Client: The target is a YchJ-like middle NTF2-like domain-containing protein from Gammaproteobacteria, and the binder is a nanobody. The site looks awkward: aromatic and oily side chains sit beside polar loops, with strand backbone exposed among them. A binder has to cover the greasy parts without leaving the polar groups unsatisfied. Here are the two chains, numbered sequentially from the first residue shown.

Target sequence: MLKEVYCPCTQERLYHNCCQPYHNYTKRPNSAEQLMRSRYSAYALNLIDYIIKTWDPSTCPHFSTNKTHNTQWVKLIINRSWENKATHEAFVDFDAFYEQEGQMHRMHEISRFTKKDGGWLYLDGKVS

Starting nanobody: QVQLVESGGGSVQAGGSLRLSCAASGKTFSIYWMGWFRQAPGKEREGVAALTSSGSVTYYADSVKGRFTVSLDNAKNTVYLQMNSLKPEDTALYYCAASDHRGFIGLFTGAFKYWGQGTQVTVSA

Predicted complex (target, then binder):
Amino acid sequence: MLKEVYCPCTQERLYHNCCQPYHNYTKRPNSAEQLMRSRYSAYALNLIDYIIKTWDPSTCPHFSTNKTHNTQWVKLIINRSWENKATHEAFVDFDAFYEQEGQMHRMHEISRFTKKDGGWLYLDGKVS
Amino acid sequence: QVQLVESGGGSVQAGGSLRLSCAASGKTFSIYWMGWFRQAPGKEREGVAALTSSGSVTYYADSVKGRFTVSLDNAKNTVYLQMNSLKPEDTALYYCAASDHRGFIGLFTGAFKYWGQGTQVTVSA
Repeated sequence: MLKEVYCPCTQERLYHNCCQPYHNYTKRPNSAEQLMRSRYSAYALNLIDYIIKTWDPSTCPHFSTNKTHNTQWVKLIINRSWENKATHEAFVDFDAFYEQEGQMHRMHEISRFTKKDGGWLYLDGKVS
Repeated sequence: QVQLVESGGGSVQAGGSLRLSCAASGKTFSIYWMGWFRQAPGKEREGVAALTSSGSVTYYADSVKGRFTVSLDNAKNTVYLQMNSLKPEDTALYYCAASDHRGFIGLFTGAFKYWGQGTQVTVSA
């Protein structure tokens, strides 16, 4: 039975109507932004298989043991997204917020994505 | 091509403090993340803390939040782990690790390419 919970990526839409279809592989993200949101939600829910499967093999780390690491992601803000059609890449500029010691901290990343075999994959990013 | 050397391990009683150091040398300009992992006897290696080499992002495993602080001295290519309020459960071999991956990597062991030899921390009741 599915519990009524908000999706981590918006905190405004229920999970089953937001990222869950991507996480259970009944739908594929249609854009880099949609993929990025679904990966953020996967990190928040510790869905390691989804994170690995949506990572381009050329840049994906080797995962030997994927025990949870409880970073409490509490908010996501998408600042912009764009495509470089010459390179078949897309970018998403976002802020992700996590809680430590009762205080909110910001991680900024401009993530890079590529499209292969009709699907979007994460490549890498620039974190600041 | 990156060498990591840990120091500062030792024995303390519960409630005590230790500060671990990790000196990095070699091709350090390629390092984007540094972090600390630990391995208790009979357990798998687990992430403790990590930070970007710029120091802009830090994050911690839940088990150490509020007690451990990771920091960086760029002038010395040295990362530190300040461990306060130590518990017997913190007893482990502590490893310094580094990654050249340029996006968020969490505390996934496989995302870290370079490893030190480890320094033992023992916390007695």

Consultant: One caution applies throughout: the structures and the binding outcomes discussed here are all computed, and none has been measured. Whether any of these designs really binds is unknown. The starting nanobody is the first parent, and each trial is compared with the parent of the moment.

Client: Begin with CDR1. The first trial is Y32I, which swaps an aromatic side chain with a hydroxyl for a smaller, purely aliphatic one. What happens?

Consultant: Predicted binding is stronger, so Y32I becomes the parent. The contacts do not explain why. In the starting model, the side chain of Y32 hydrogen-bonds to the backbone of the target's V127 and rests against that residue. I32 has no steady target contact, and hydrogen bonds made by the binder's K65 and L107 to the target's N70 and H69 disappear as well. One inference is that the tyrosine's contacts were worth little overall.

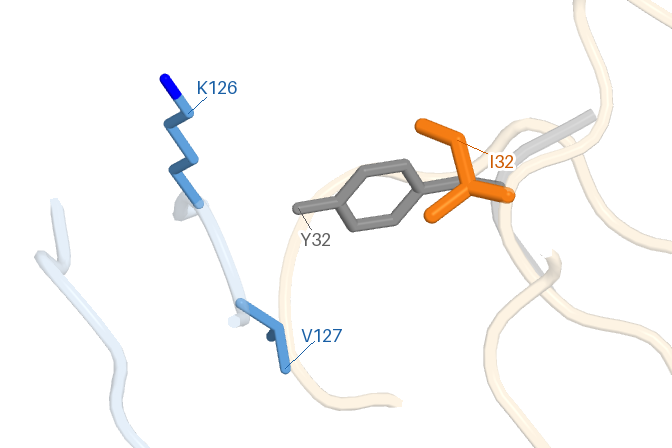
Y32I in close-up, with the old side chain in gray, the new one in orange and the target's K126 and V127 in blue. Only one of the repeated predictions is pictured each time, with dashes for its possible hydrogen bonds; the text counts only contacts that most of the models share.

Client: Now CDR3, with two replacements made together: G103L and T109L. Both introduce a larger, oily side chain. Does the loop accept them?

Consultant: The pair is predicted to bind far worse, and the parent stays. G103 pairs backbone to backbone with the target's G125, while T109 only grazes the target's H62 and S64. With both leucines in place, the model gives no reliable placement for either residue. Added bulk at G103 is a plausible cause, but this trial cannot separate the two replacements.

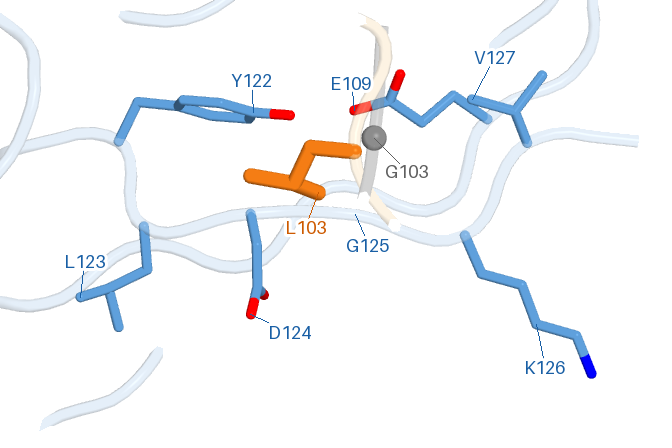
G103L, laid onto the earlier design's pose, with the target's E109, Y122, L123, D124, G125, K126 and V127.

Client: Next is F108N, also in CDR3. A large aromatic ring gives way to a short polar side chain. Which way does it go?

Consultant: The predicted effect is strongly negative, so F108N is not carried forward. In the parent, F108 lies against the target's Y43, I48 and F63, a largely greasy surface. N108 has no dependable modelled position. A likely reason is that asparagine is too short and too polar to replace the ring there.

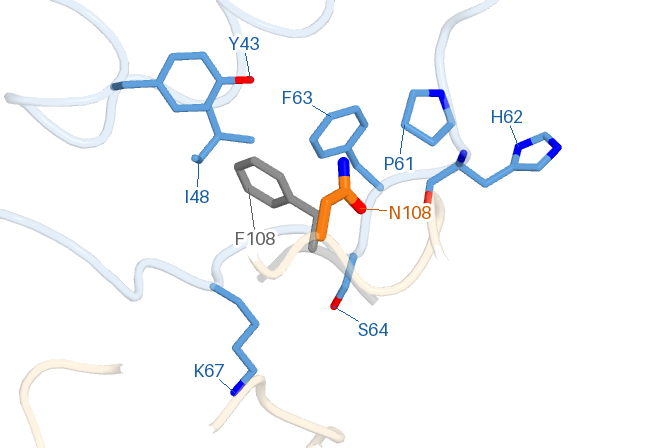
F108N, laid onto the earlier design's pose, with the target's Y43, I48, P61, H62, F63, S64 and K67.

Client: In CDR2, V57N also trades an oily side chain for a polar one. Does it meet the same fate?

Consultant: No, V57N outperforms the parent in silico and replaces it. V57 rests on the target's M107. N57 instead hydrogen-bonds to the target's Y98 and, through its side chain, to the backbone of R106. Nearby, the binder's Y59 now touches Y98 and G66 regains a backbone hydrogen bond to E101, while W33 loses V127 and F108 loses I48. The inference is that a polar side chain suits this spot because it can form hydrogen bonds that valine cannot.

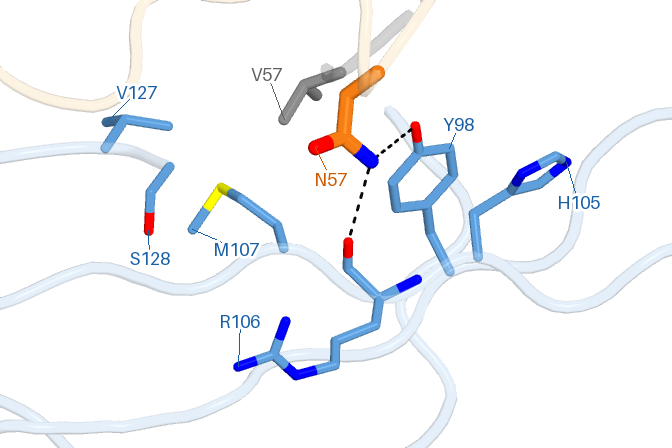
V57N in close-up, with the target's Y98, H105, R106, M107, V127 and S128.

Client: Back to position 103, this time alone and with a much smaller side chain: G103S. Is serine small enough?

Consultant: It is predicted to impair binding severely, so the parent is unchanged. G103 had its backbone pairing with the target's G125, and S103 cannot be placed with any confidence. Serine is small and polar, so oiliness cannot be the objection here. The simplest inference is that this position has little room for any side chain.

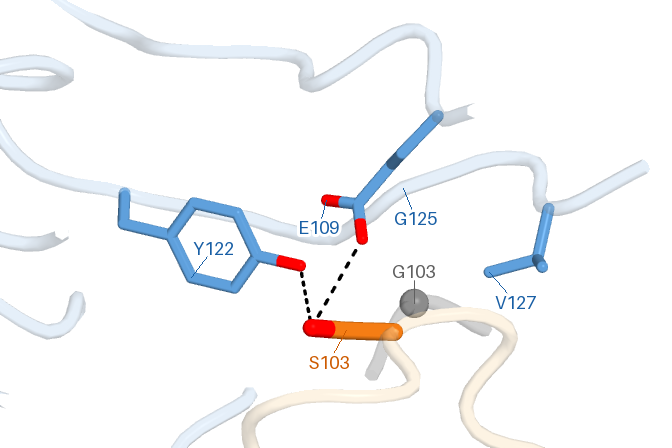
G103S in close-up, with the target's E109, Y122, G125 and V127.

Client: The next trial, Y59F in CDR2, removes just one hydroxyl. Can that matter?

Consultant: It is predicted to improve binding, and Y59F joins the parent. Y59 sits against the target's T71 and Y98. F59 keeps both and adds W73, while the binder's N57 picks up contact with M107. Losing a polar group probably suits a ring that lies beside the target's tryptophan.

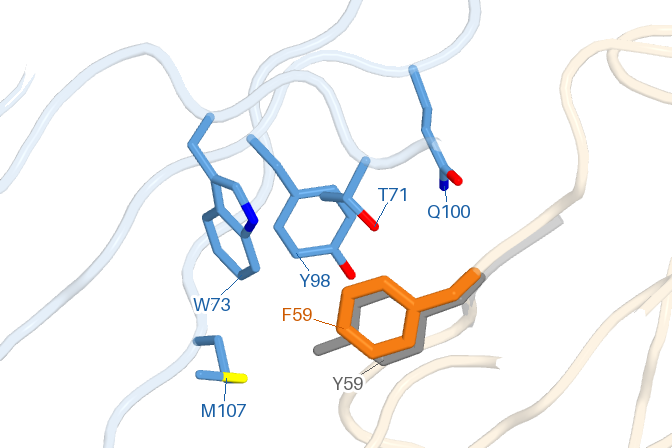
Y59F in close-up, with the target's T71, W73, Y98, Q100 and M107.

Client: Then K113R, late in CDR3, which exchanges one positively charged side chain for another. Does the target notice?

Consultant: Predicted binding is essentially unchanged, and the parent is kept. Neither K113 nor R113 makes a steady contact with the target. With the charge preserved and no partner within reach, a flat result is what one would expect.

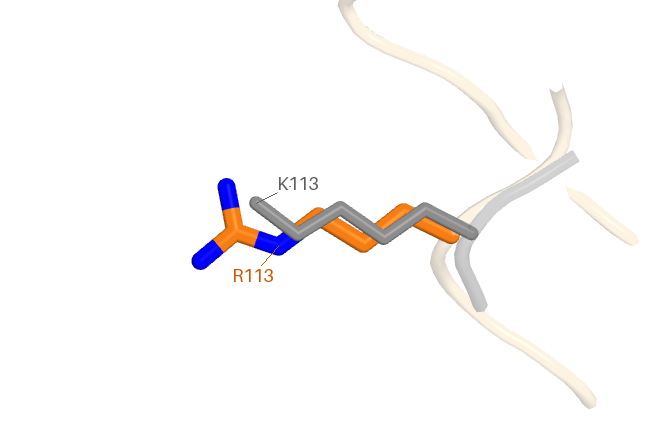
K113R in close-up, where no target residue is close enough to be drawn.

Client: R102F comes next, beside G103 in CDR3. It gives up a positive charge for an aromatic ring. How does that fare?

Consultant: R102F is predicted to bind far worse than the parent and is dropped. R102 lies against the target's D124, and its backbone pairs with that of G125. F102 barely reaches either residue. Arginine's positive charge suits the negative D124, whereas phenylalanine offers no charge at all, which may be part of the loss.

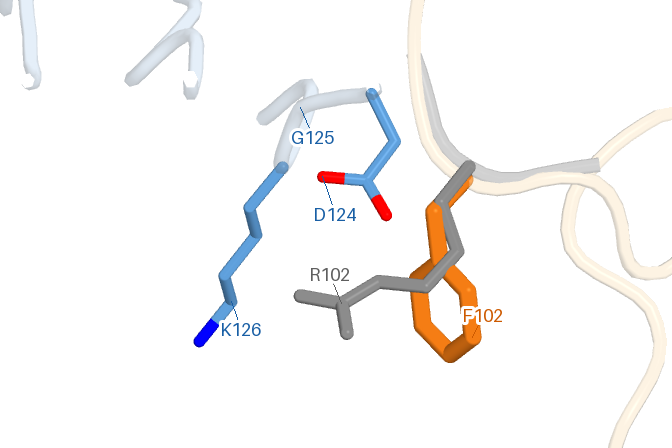
R102F in close-up, with the target's D124, G125 and K126.

Client: Still in CDR3, F104L keeps the side chain oily but removes the ring. Is oiliness enough?

Consultant: Apparently not: F104L underperforms the parent in silico by a wide margin, so F104 stays. Both side chains touch the target's Y43, W73 and M107. What goes missing is the backbone hydrogen bond from position 104 to E109, along with Y60's backbone bond to Q100 and F108's contact with Y43. Leucine also lacks the flat aromatic face that may suit Y43 and W73.

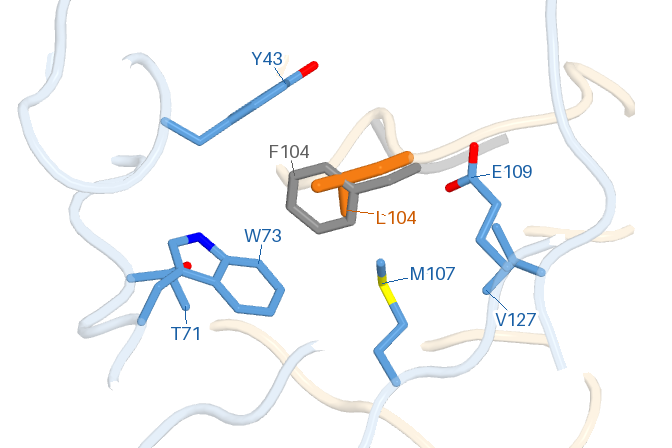
F104L in close-up, with the target's Y43, T71, W73, M107, E109 and V127.

Client: A111G, near the end of CDR3, takes away a single methyl group. What does that do?

Consultant: The predicted effect is close to nil, and the parent holds. A111 rests on the target's P61, a contact that G111 almost loses. In the same model, the binder's H101 moves onto P61 and T109 hydrogen-bonds to N66. Those gains may offset the small loss.

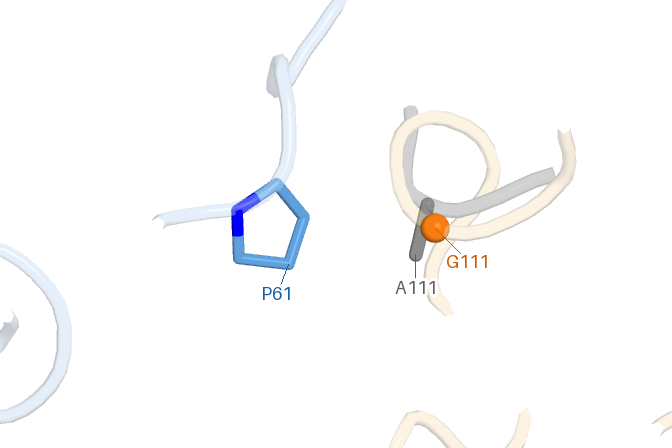
A111G in close-up, with the target's P61.

Client: In CDR2, S56D puts a negative charge where there was a small neutral side chain. Any consequence?

Consultant: None to speak of: S56D is predicted to bind about as well as the parent, which is retained. S56 only brushes the target's S128, and D56 has no steady contact. The new charge seems to find neither a partner nor a serious clash.

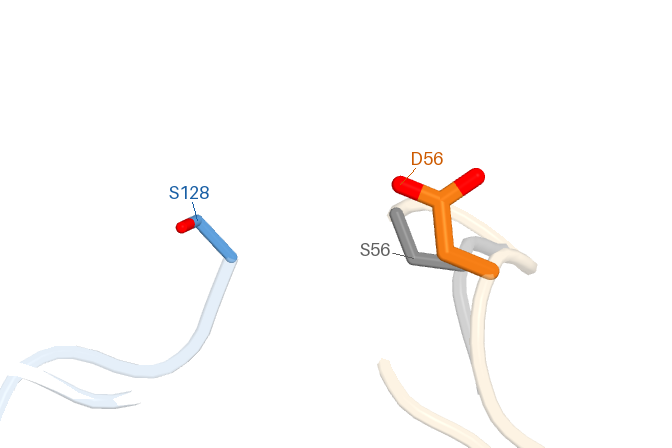
S56D in close-up, with the target's S128.

Client: Position 108 returns with F108Q. Glutamine is polar like asparagine, but longer. Does length change the answer?

Consultant: In this trial the prediction barely moves, and the parent remains as it was. F108 now touches the target's Y43 and F63. Q108 gives up Y43 but still covers F63, and the binder's E44 gains a hydrogen bond to T65. Glutamine's extra length may let it keep a contact that the shorter asparagine could not, although F108N was tried on an earlier parent.

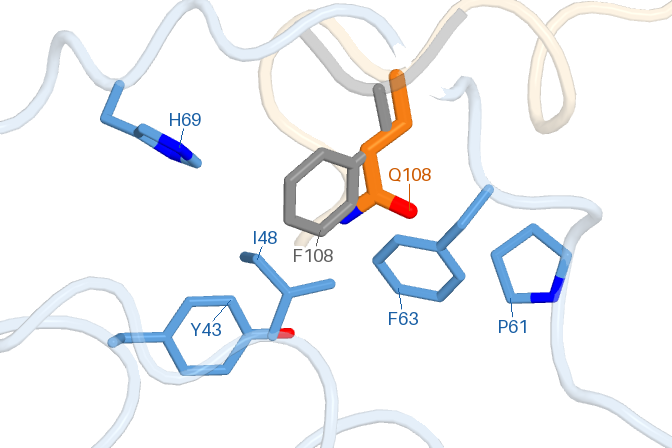
F108Q in close-up, with the target's Y43, I48, P61, F63 and H69.

Client: Now two replacements together: I32G in CDR1, removing the side chain altogether, and S56N in CDR2. What is the combined result?

Consultant: Together they are predicted to bind better, and the pair enters the parent. Neither site explains it directly: position 32 has no steady target contact before or after, and position 56 only brushes S128 in both cases. The changes appear elsewhere. The binder's T52 now rests on V127, while R102 leaves D124 and shifts its backbone pairing from G125 to V127. The smaller side chain at 32 may allow this adjustment, but credit cannot be divided between the two replacements.

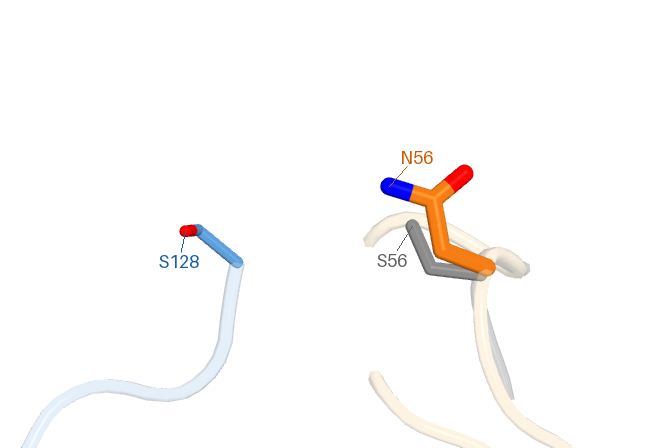
S56N in close-up, with the target's S128.

Client: F59Y puts the hydroxyl back at position 59, now on the newer parent. Does the earlier result hold?

Consultant: It does. Predicted binding is weaker with Y59, so F59 stays. F59 covers the target's T71, W73 and Y98, and Y59 keeps T71 and Y98 but loses W73. This mirrors the earlier trial, again suggesting that the less polar ring fits better beside W73.

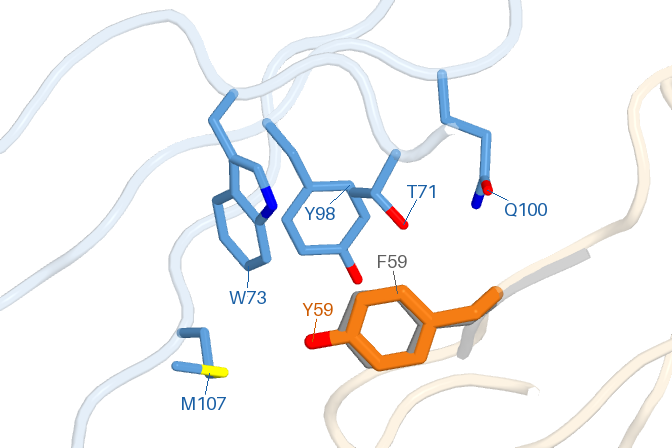
F59Y in close-up, with the target's T71, W73, Y98, Q100 and M107.

Client: And G103Q, a long polar side chain at the glycine position?

Consultant: The predicted effect is heavily negative, and G103 is retained. Yet Q103 keeps the backbone pairing with the target's G125 and even adds side-chain contact with D124 and G125. The contacts listed therefore do not account for the loss. Side-chain bulk remains the inference that fits every replacement tried here.

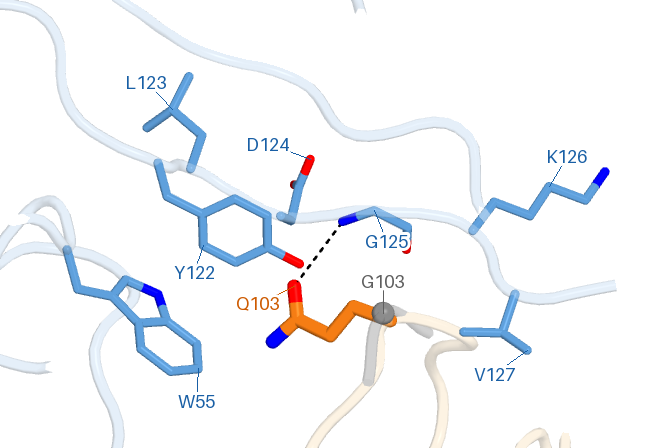
G103Q in close-up, with the target's W55, Y122, L123, D124, G125, K126 and V127.

Client: Which design stands at the end, and how does it differ from the start?

Consultant: The overall best is the parent set by the I32G and S56N trial. It carries Y32G, S56N, V57N and Y59F relative to the start, and its predicted binding is much stronger.

Best design: QVQLVESGGGSVQAGGSLRLSCAASGKTFSIGWMGWFRQAPGKEREGVAALTSSGNNTFYADSVKGRFTVSLDNAKNTVYLQMNSLKPEDTALYYCAASDHRGFIGLFTGAFKYWGQGTQVTVSA

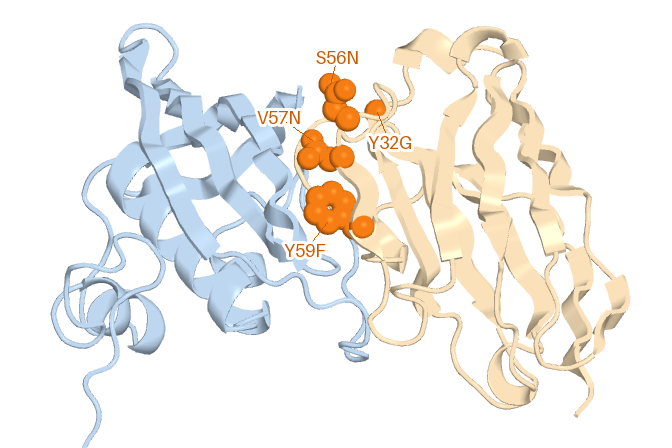
The whole final complex, with the target in pale blue, the binder in pale orange and the side chains that differ from the start as orange spheres.

Client: So what does this target want from a binder?

Consultant: The predictions favor a CDR3 that keeps glycine at 103, since every larger side chain tried there came with a large predicted loss, one of them alongside T109L. They favor phenylalanine at 104, against the target's Y43, W73 and M107; leucine touches the same residues and still falls far short. At 108, a side chain long enough to cover F63 seems to matter more than a ring: phenylalanine and glutamine come out level, while asparagine does badly. Arginine is favored over phenylalanine at 102, though its contact moves from D124 to K126 in the final model, so charge pairing with D124 cannot be the whole story.

In CDR2, the predictions favor asparagine at 57, where it can hydrogen-bond to Y98 and the backbone of R106, and phenylalanine rather than tyrosine at 59, beside W73. At 32, tyrosine is best avoided. Isoleucine improves on it, and glycine may go further, but that gain is shared with S56N. Positions 111 and 113 tolerate the small changes tried, and aspartate at 56 brings no benefit. Above all, avoid bulk at 103, the loss of the ring at 104 and a short polar side chain at 108.